Q: Which surface does this nanobody cover on its target, phosphoribosyl 1,2-cyclic phosphate phosphodiesterase from Pseudomonadota? These are the starting sequences, numbered straight along each chain rather than by an antibody scheme.
Target: MKVTMLGCGTSVGVPALGNAGWGKCDPSNPKNRRQRCAILVEKDGFNLLVDAGPDIRNQLLAAGNPRIHAVLITHTHADHVAGLDDLRTFYWPDRIKIPVYGTASTLDELKSRFYYLFVKNERSPTYFEPSLEVNQISPGDRLEIGGIDVKVLRQFHGRIESLGFVFDEKLGYSTDVVDMPEESFAELHDLHTWIVEGLRATEHQAHAHFDLTFSWIERLKPQMAYLTHLGLEADYDETTAICPDGVEPGYDGLSITL
Starting nanobody: QVQLQESGGGLVQAGGSLRLSCAASGRTDSIYAMGWFRKAPGKEREFVAAINLDDGNTYYADSVKGRFAFSRDNAKNTVYLQMNSLKPEDTAVYYCVAIAPVLTNSGSSVTAFYWGQGTQVTVSS

Predicted structure:
């Protein structure tokens, strides 16, 4: 199994548009150029995408333009879903709809924002067909997607929930998270790799800051952890210097074989 | 669960023909699509042919249209790919796929993909 960090930046990316720019990130370090969060999980020719943010076209082209077979959505913030339309071109050659997995509330919101991707109506041009398919999952679910074992985890993301995932009992993915219930922590013990949010040094109401994330890593004891959803204050070299042994900041294009 | 058994691969000269078979077993009553993908050395897995089992519509990659023909035997839960006028560029491992619903432990119906082990097709010039 192989995972690629397609993007590891905060909701506005690094650099951010406008006057925010690079923040504290060194512009000369290419590992500080961060697209919005997404991962690609590959196993035996099956390509499982987690999130489809605004950068998804560039991210997939950089990953070699793989055919996406399925998509997991963590939650409906724009930085995780705004690129969903770009996936429709995968449907054209094979007419196999891409299953999109999410909670009931996530899927209802996606159907509202991207109605034409999921539902054909009489106003649609005859050459334009729905290319995506809703697939409801819930926290605590365990399922197999294209030969990949997936556990669905509840996460708290400020005033909303987000989904975390465990793949093949080896890889954890926990973005947009500030806390989790104990049943979610129980599934994250002793992983080969944990990709986990580390936004910045100071506390945030909706995102784990470095000290919180490091306390989780010490508790859960993954072999390796990589920080994602890195903010404008999280310079790669400075963040590396404060990481415990077995913890590194992520960067766009980071690839791990599990 | 659905299990797929592929057969009919082998070595053939250019211009020749092969017929691939894919037999589905297990919970086959819910399968609503079946198809073939192929992987050539140094290429990504690519679509070859598919059938929607609800309406009987078939779909083909442009590279195989007019040369390959998809058929099925509903009584045996088996699909076939008749491959005619084979070319060296058709050399690949051919994978059968079945698409069916599966229940999550919370009772939601979600799409499942089932892959066969693959069968080698080699077309010599």
């Amino acid at each position: 199994m192989k995972v690629t960090m397609l993007g590891c930046g905060t909701s506005v990316g690094v650099p951010a548009l406008g006057n925010a720019g690079w923040g504290k990130c060194d512009p000369s370090n290419p590992k500080n150029r961060r697209q919005r969060c997404a991962i690609l999980v590959e196993k035996d020719g099956f390509n499982l995408l987690v999130d489809a943010g605004p950068d998804i076209r560039n991210q997939l082209l950089a990953a070699g333009n793989p055919r996406i077979h399925a998509v997991l959505i963590t939650h409906t913030h724009a930085d995780h879903v705004a690129g969903l339309d770009d996936l429709r071109t995968f449907y054209w050659p094979d007419r196999i709809k891409i299953p999109v997995y999410g909670t009931a509330s996530t899927l209802d919101e996606l159907k509202s924002r991207f109605y034409y991707l999921f539902v054909k109506n009489e106003r649609s041009p005859t050459y334009f067909e729905p290319s995506l398919e809703v697939n409801q999952i819930s926290p605590g679910d365990r399922l197999e997607i294209g030969g990949i074992d997936v556990k669905v985890l509840r996460q708290f993301h400020g005033r909303i929930e987000s989904l975390g995932f465990v793949f093949d009992e080896k890889l954890g993915y926990s973005t947009d998270v500030v806390d989790m219930p104990e049943e979610s922590f129980a599934e994250l013990h002793d992983l080969h790799t944990w990709i986990v949010e580390g936004l910045r040094a100071t506390e945030h109401q909706a995102h784990a800051h470095f000290d919180l994330t490091f306390s989780w890593i010490e508790r859960l004891k993954p072999q390796m952890a990589y920080l994602t959803h890195l903010g404008l204050e999280a310079d790669y070299d400075e963040t590396t210097a404060i990481c415990p042994d077995g913890v590194e900041p992520g960067y766009d294009g980071l690839s791990i074989t599990l | 669960q659905v299990q797929l058994q592929e057969s009919g691969g082998g070595l053939v000269q250019a211009g020749g023909s092969l017929r691939l078979s894919c037999a589905a077993s297990g919970r086959t009553d819910s399968i609503y699509a079946m198809g073939w993908f192929r992987k050539a050395p140094g290429k990504e897995r690519e679509f070859v042919a598919a059938i929607n089992l609800d309406d009987g519509n078939t779909y083909y990659a442009d590279s195989v249209k007019g040369r390959f023909a998809f058929s099925r035997d509903n009584a045996k839960n088996t699909v076939y790919l008749q491959m005619n006028s084979l070319k060296p560029e058709d050399t690949a491992v051919y994978y059968c796929v079945a698409i069916a619903p599966v229940l999550t432990n919370s009772g939601s119906s979600v799409t499942a993909f089932y892959w066969g082990q693959g069968t080698q097709v080699t077309v010599s010039s």

A: It covers a surface with two characters. One part is greasy: target residues Phe46, Ile96 and Pro99 meet the binder's Phe37, Ile99 and Phe113, while Pro93 and Asp94 meet its Phe47. The other is polar: target strands carrying Glu133, Asn135, Gln136 and Asp141 face the long CDR3 loop, whose Thr104, Asn105, Ser106 and Thr111 hydrogen-bond to them. Everything said here about binding comes from computed structures, not from laboratory measurements. The starting design is the first reference, and each candidate is compared with the reference of the moment.

Q: The first candidate is S108I, in CDR3. Ser108 rests against the target's Gln136. What does isoleucine do there?

A: Predicted binding is strongly reduced, and the reference stays. The model finds no reliable placement for Ile108, so no new contacts can be read. A likely reason is polarity: an oily side chain replaces a small polar one beside a polar glutamine.

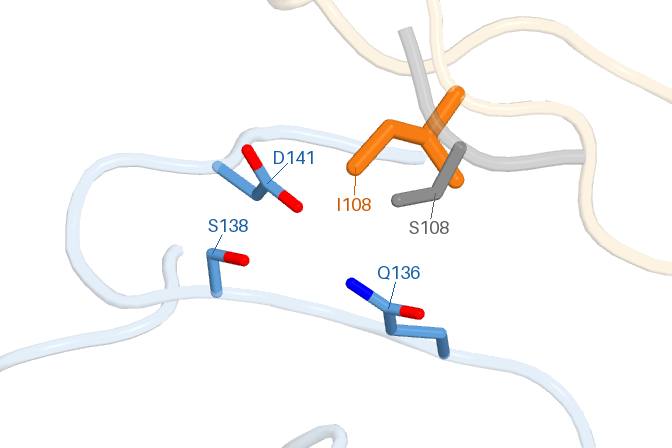
Close-up of S108I, with the old side chain in gray, the new one in orange and target residues Gln136, Ser138 and Asp141 in blue. In every panel, a dashed line is a polar contact in that particular model; the text goes by what most predictions agree on, which may be fewer bonds.

Q: Next come four mutations together, Y59F + T104M + S106V + T111F. Tyr59, in CDR2, packs against Arg95. In CDR3, Thr104 and Ser106 hydrogen-bond to Asp141, and Thr111 bonds to Glu133 and Asn135 while touching Pro99.

A: The set is predicted to destabilize the complex by a large margin, so the reference is kept. Again the new side chains have no trustworthy position. All four mutations remove a hydroxyl group, three of them from residues that hydrogen-bond to the target, which may explain the loss. The set cannot show which one matters most.

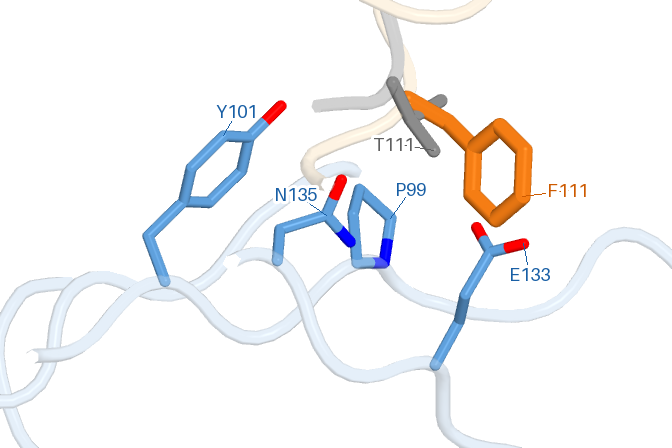
Close-up of T111F, with the variant laid onto the earlier design's pose, near target residues Pro99, Tyr101, Glu133 and Asn135.

Q: Another group of four is Y32H + S106W + T111R + F113W. Tyr32, in CDR1, has only a marginal contact with Glu133. Ser106 and Thr111 make the hydrogen bonds already described, and Phe113 sits on Phe46, Ile96 and Pro99.

A: The predicted effect is strongly negative, and the reference does not change. No dependable contacts emerge for any of the four. Trp106 is far bulkier than the serine it replaces, which may be part of the problem, but the mutations are not separated, so Trp113 cannot be judged from this candidate.

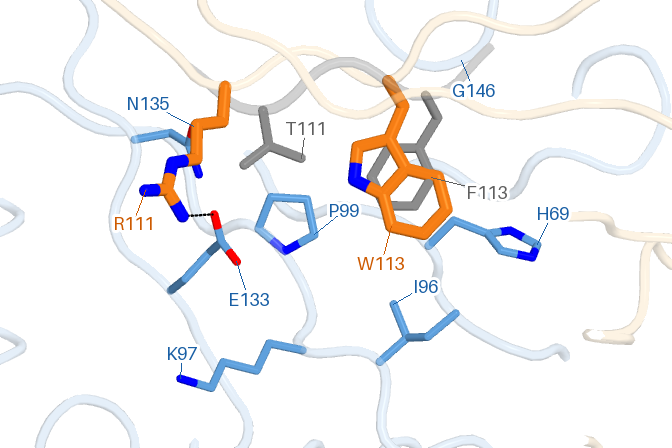
Close-up of F113W and T111R, near target residues His69, Ile96, Lys97, Pro99, Glu133, Asn135 and Gly146.

Q: What about the single mutation A112S? Ala112, late in CDR3, has no lasting contact with the target.

A: Predicted binding is greatly improved, and this candidate becomes the reference. The Ser112 side chain hydrogen-bonds to the backbone of Glu144 and Gly146. Nearby, Thr104 now packs on Leu143 and Asn105 bonds to Arg142 backbone to backbone, while Ser106 loses its backbone bond to Asp141 and Ser108 leaves Gln136. The added hydroxyl probably accounts for much of the gain, since alanine has no polar group to offer.

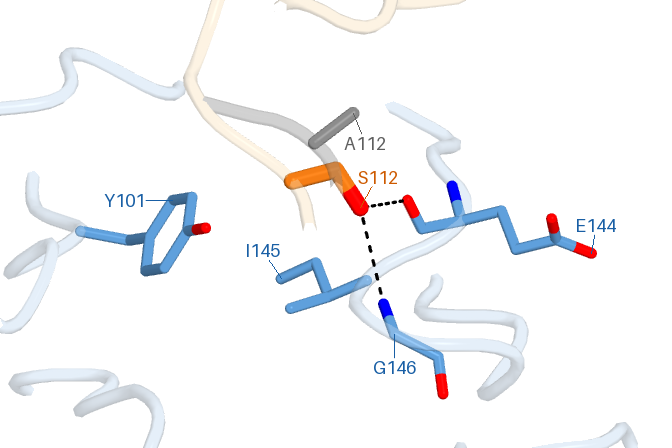
Close-up of A112S, near target residues Tyr101, Glu144, Ile145 and Gly146.

Q: With Ser112 now bonded to the backbone of Glu144 and Gly146, does S112K, which puts a positive charge near an acidic residue, help?

A: Predicted binding is strongly reduced, so Ser112 remains in the reference. Lys112 does form a salt bridge with Glu144, but the serine's two backbone hydrogen bonds disappear, as do the contacts of Thr104 with Leu143 and of Asn105 with Arg142. Opposite charges alone apparently do not make up for a short side chain that fits.

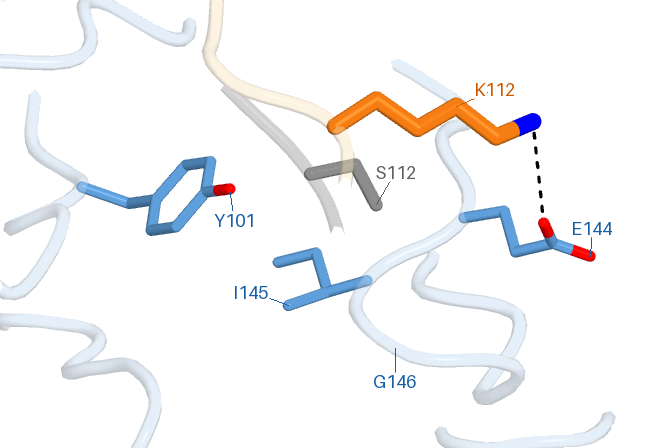
Close-up of S112K, near target residues Tyr101, Glu144, Ile145 and Gly146.

Q: The next candidate combines Y32K + L53W + S109E + S112A. Tyr32, Leu53 and Ser109 have no steady target contact in the reference; Ser112 has its two backbone hydrogen bonds.

A: This combination is predicted to destabilize the complex severely, and it is not carried forward. Lys32 and Trp53 still touch nothing consistently, Glu109 only grazes Asn135, and Ala112 makes no lasting contact. Losing the Ser112 hydroxyl is a plausible contributor, in line with the A112S result, though the other three mutations may add to the harm.

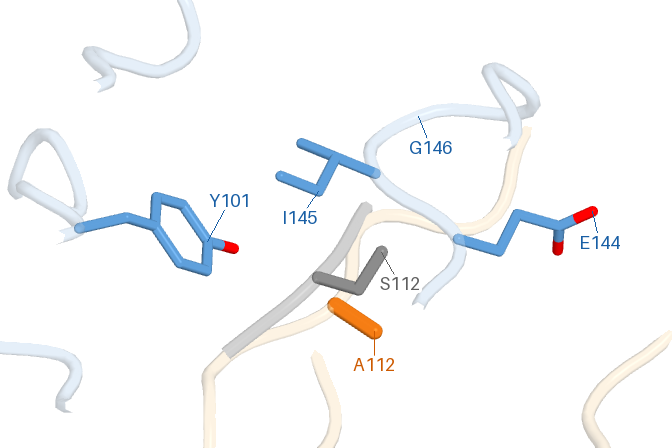
Close-up of S112A, near target residues Tyr101, Glu144, Ile145 and Gly146.

Q: Moving to CDR2, N52H replaces an asparagine that makes no steady contact. What follows?

A: Predicted binding is improved, clearly though less dramatically than with A112S, and His52 enters the reference. Its side chain hydrogen-bonds to the backbone of Arg95 and packs against that residue. The larger histidine probably reaches a part of the target that asparagine does not.

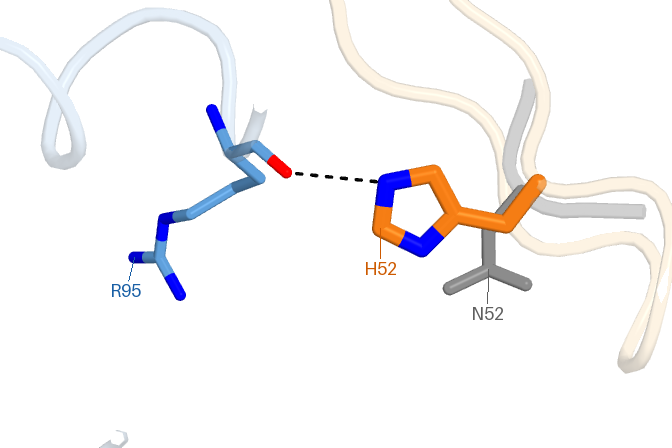
Close-up of N52H, near target residue Arg95.

Q: Now A33I + T58I + S108N + F113W. Ala33, Thr58 and Ser108 have no steady contact in the current reference, while Phe113 packs on Phe46, His69, Ile96 and Pro99.

A: The predicted effect is positive, a plain gain, and all four mutations are carried forward. Ile33 packs on Ile96, Asn108 rests on Gln136, and Trp113 keeps Phe46, His69 and Ile96 while its side chain gains a hydrogen bond to the backbone of His69. Ile58 still touches nothing. Extra greasy surface near Ile96 and a polar partner for Gln136 both suit their surroundings, but the credit cannot be divided.

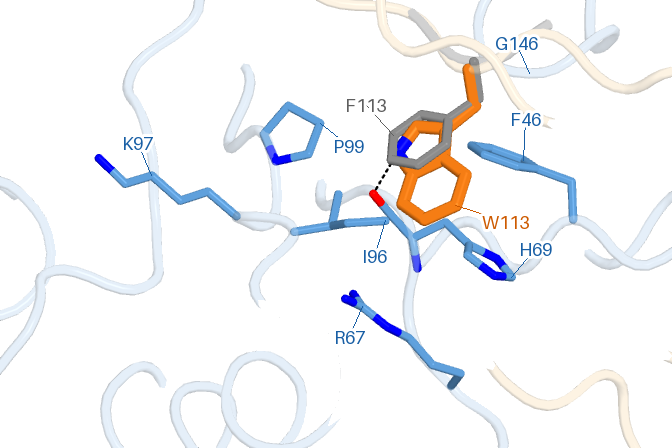
Close-up of F113W, near target residues Phe46, Arg67, His69, Ile96, Lys97, Pro99 and Gly146.

Q: V110L is a small change in CDR3. Val110 packs on Tyr101 and Asn135. Does one more carbon matter?

A: It is predicted to destabilize the complex strongly, so valine stays. Leu110 keeps both contacts and even adds Gln136, so its own contacts do not explain the drop. Elsewhere, Thr104 and Ser106 lose hydrogen bonds to Asp141, which may be part of the cost.

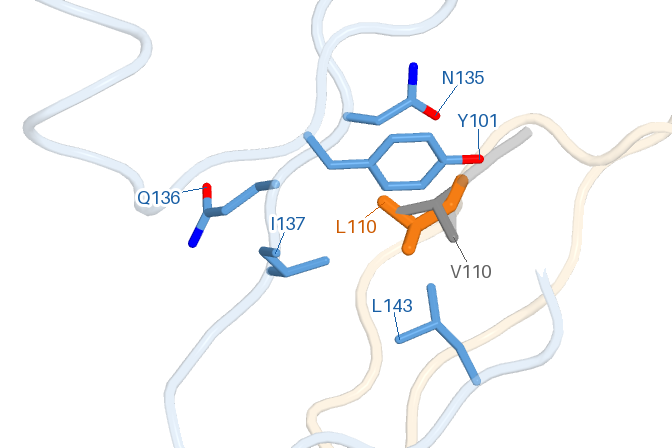
Close-up of V110L, near target residues Tyr101, Asn135, Gln136, Ile137 and Leu143.

Q: T104N swaps one polar residue for another. Thr104 both hydrogen-bonds to Asp141 and packs against it.

A: Predicted binding is sharply reduced, and the reference keeps Thr104. Asn104 retains the hydrogen bond but not the packing. Tyr32 gains a bond to Glu133, while Ser106 loses its backbone bond to Asp141 and Ser112 loses Gly146. Threonine's methyl group, absent from asparagine, may be what the packing needs.

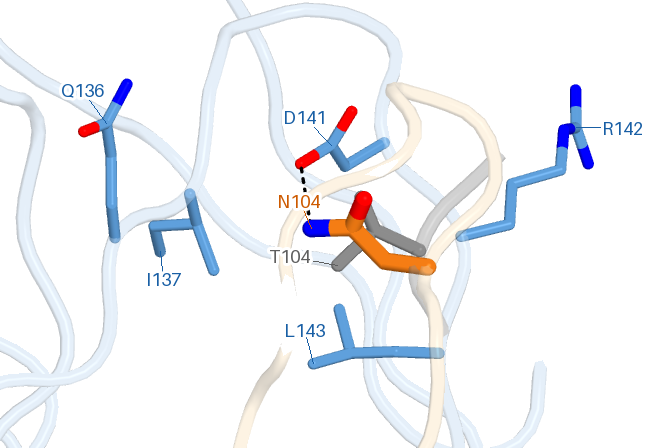
Close-up of T104N, near target residues Gln136, Ile137, Asp141, Arg142 and Leu143.

Q: Consider Y59H + N105S + V110I + T111N. Tyr59 packs on Arg95; Asn105 bonds to the backbone of Gly140 and Arg142 and packs on Asp141; Val110 touches Tyr101 and Asn135; Thr111 packs on Pro99 and bonds to Tyr101, Asn135 and Glu133.

A: Predicted binding is essentially unchanged, so the reference stands. His59 still packs on Arg95, Ser105 still bonds to Arg142, Ile110 adds Leu143, and Asn111 keeps its hydrogen bonds but loses Pro99. Other contacts are traded: Asn108 gains bonds to Ser138 and Asp141, while His52 no longer packs on Arg95 and Ile99 leaves Ile96. Much of the polar character survives, which fits the neutral result, although gains and losses could be offsetting one another.

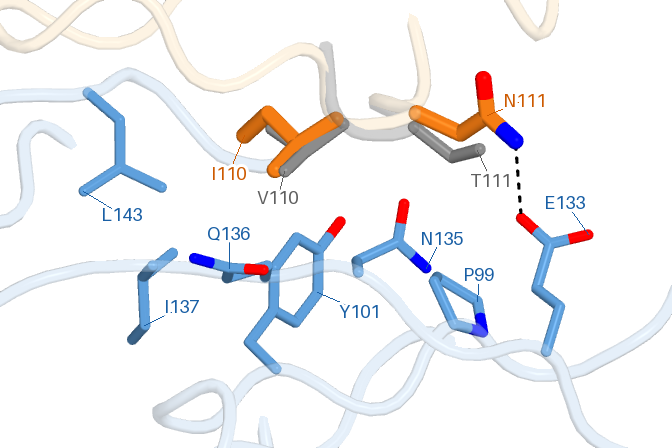
Close-up of V110I and T111N, near target residues Pro99, Tyr101, Glu133, Asn135, Gln136, Ile137 and Leu143.

Q: How does N105I + T111K + S112Y + W113D fare? Asn105 and Thr111 have the contacts just listed, Ser112 bonds to the backbone of Glu144 and Gly146, and Trp113 covers Phe46, His69 and Ile96.

A: The predicted effect is strongly negative, and the reference is retained. The nanobody shifts to another part of the target: Ile105 packs around Met180, Phe185 and Trp216, Tyr112 meets Arg154, Phe156 and Pro181, and Asp113 lies near Glu161, a like charge. Lys111 finds no steady partner. Replacing the aromatic Trp113 with a charged residue probably weakens the hold on the greasy patch, but the four effects are entangled.

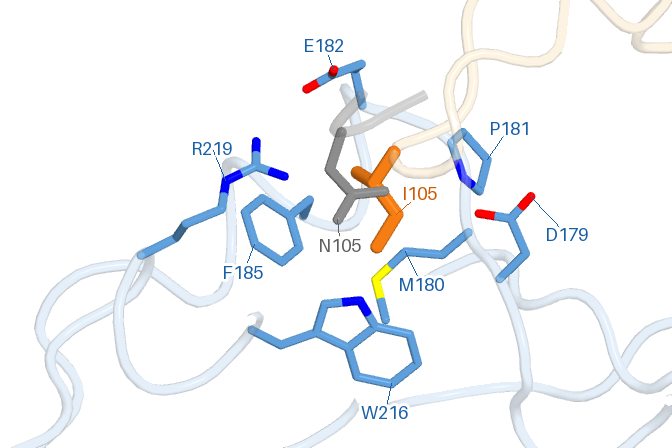
Close-up of N105I, with the old binder laid onto the new pose, near target residues Asp179, Met180, Pro181, Glu182, Phe185, Trp216 and Arg219.

Q: H52Q tests the CDR2 position again. His52 hydrogen-bonds to the backbone of Arg95 and packs on it. Is the ring needed?

A: Predicted binding is about the same, and histidine stays in the reference. Gln52 keeps the hydrogen bond but loses the packing, which suggests that a polar side chain able to reach that backbone is enough.

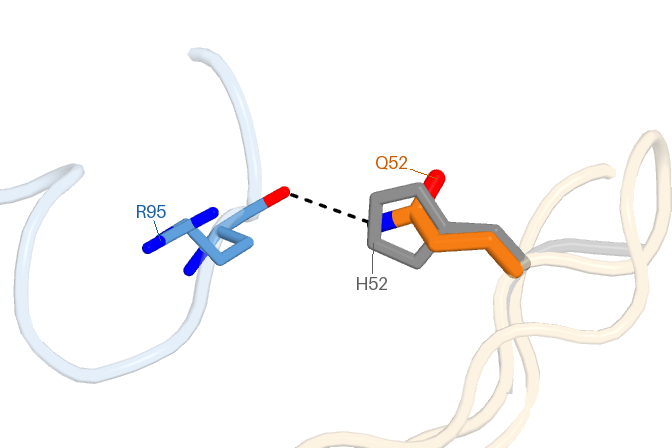
Close-up of H52Q, near target residue Arg95.

Q: The last candidate is I33M + N108R + V110S + S112D. Ile33 packs on Ile96, Asn108 on Gln136, and Val110 on Tyr101 and Asn135; Ser112 has its two backbone bonds.

A: It is predicted to destabilize the complex by a wide margin, and the reference survives. Met33, Arg108 and Ser110 keep their partners, but Asp112 bonds only to Gly146 and packs on Ile145. Thr104 and Ser106 also lose hydrogen bonds to Asp141. A negative charge near Glu144 is a likely liability, though not an isolated one.

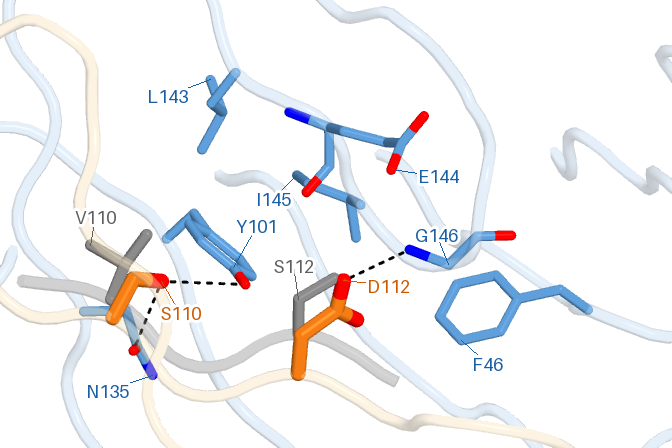
Close-up of S112D and V110S, near target residues Phe46, Tyr101, Asn135, Leu143, Glu144, Ile145 and Gly146.

Q: Which design is best overall?

A: It is the one carrying A33I + N52H + T58I + S108N + A112S + F113W, whose predicted binding is far better than that of the starting design.
Final nanobody: QVQLQESGGGLVQAGGSLRLSCAASGRTDSIYIMGWFRKAPGKEREFVAAIHLDDGNIYYADSVKGRFAFSRDNAKNTVYLQMNSLKPEDTAVYYCVAIAPVLTNSGNSVTSWYWGQGTQVTVSS

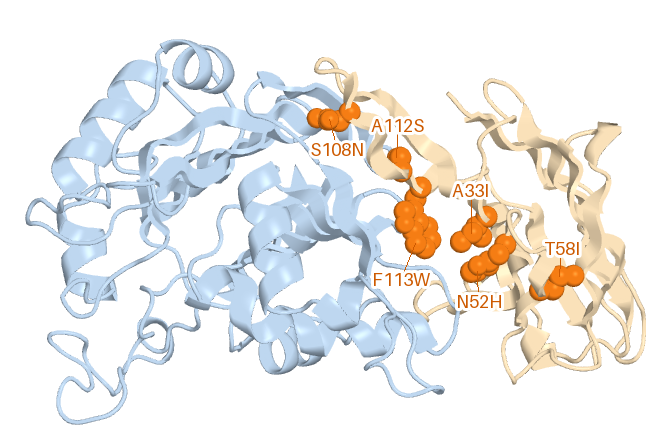
The whole final complex, with the target in pale blue, the binder in pale orange and the side chains that differ from the start as orange spheres.

Q: So what does this target want from a binder?

A: The predictions favor a small hydroxyl at binder position 112, facing the backbone of Glu144 and Gly146: alanine and lysine do worse than serine, and tyrosine and aspartate appear only in losing groups. Position 104 favors threonine, which offers both a hydrogen bond and packing to Asp141. Position 52 favors a polar side chain long enough to reach the backbone of Arg95, whether histidine or glutamine.

Near Gln136, position 108 favors a polar residue over isoleucine. Position 110 suits valine; leucine is costly, yet isoleucine is tolerated in company, so bulk alone is not the rule. At 111, threonine or asparagine can keep the bonds to Glu133, Tyr101 and Asn135, while phenylalanine, arginine and lysine occur only in losing groups. Around Phe46 and Ile96, an aromatic residue at 113 and a greasy one at 33 look suitable, though neither is tested alone. Phe37, Phe47 and Ile99 serve the same greasy side but are never varied.

What to avoid, on these predictions, is oily bulk facing the polar strands, charge at 112, and trust in any single new contact: Lys112 gains a salt bridge and Leu110 an extra neighbor, yet both are predicted to bind much worse.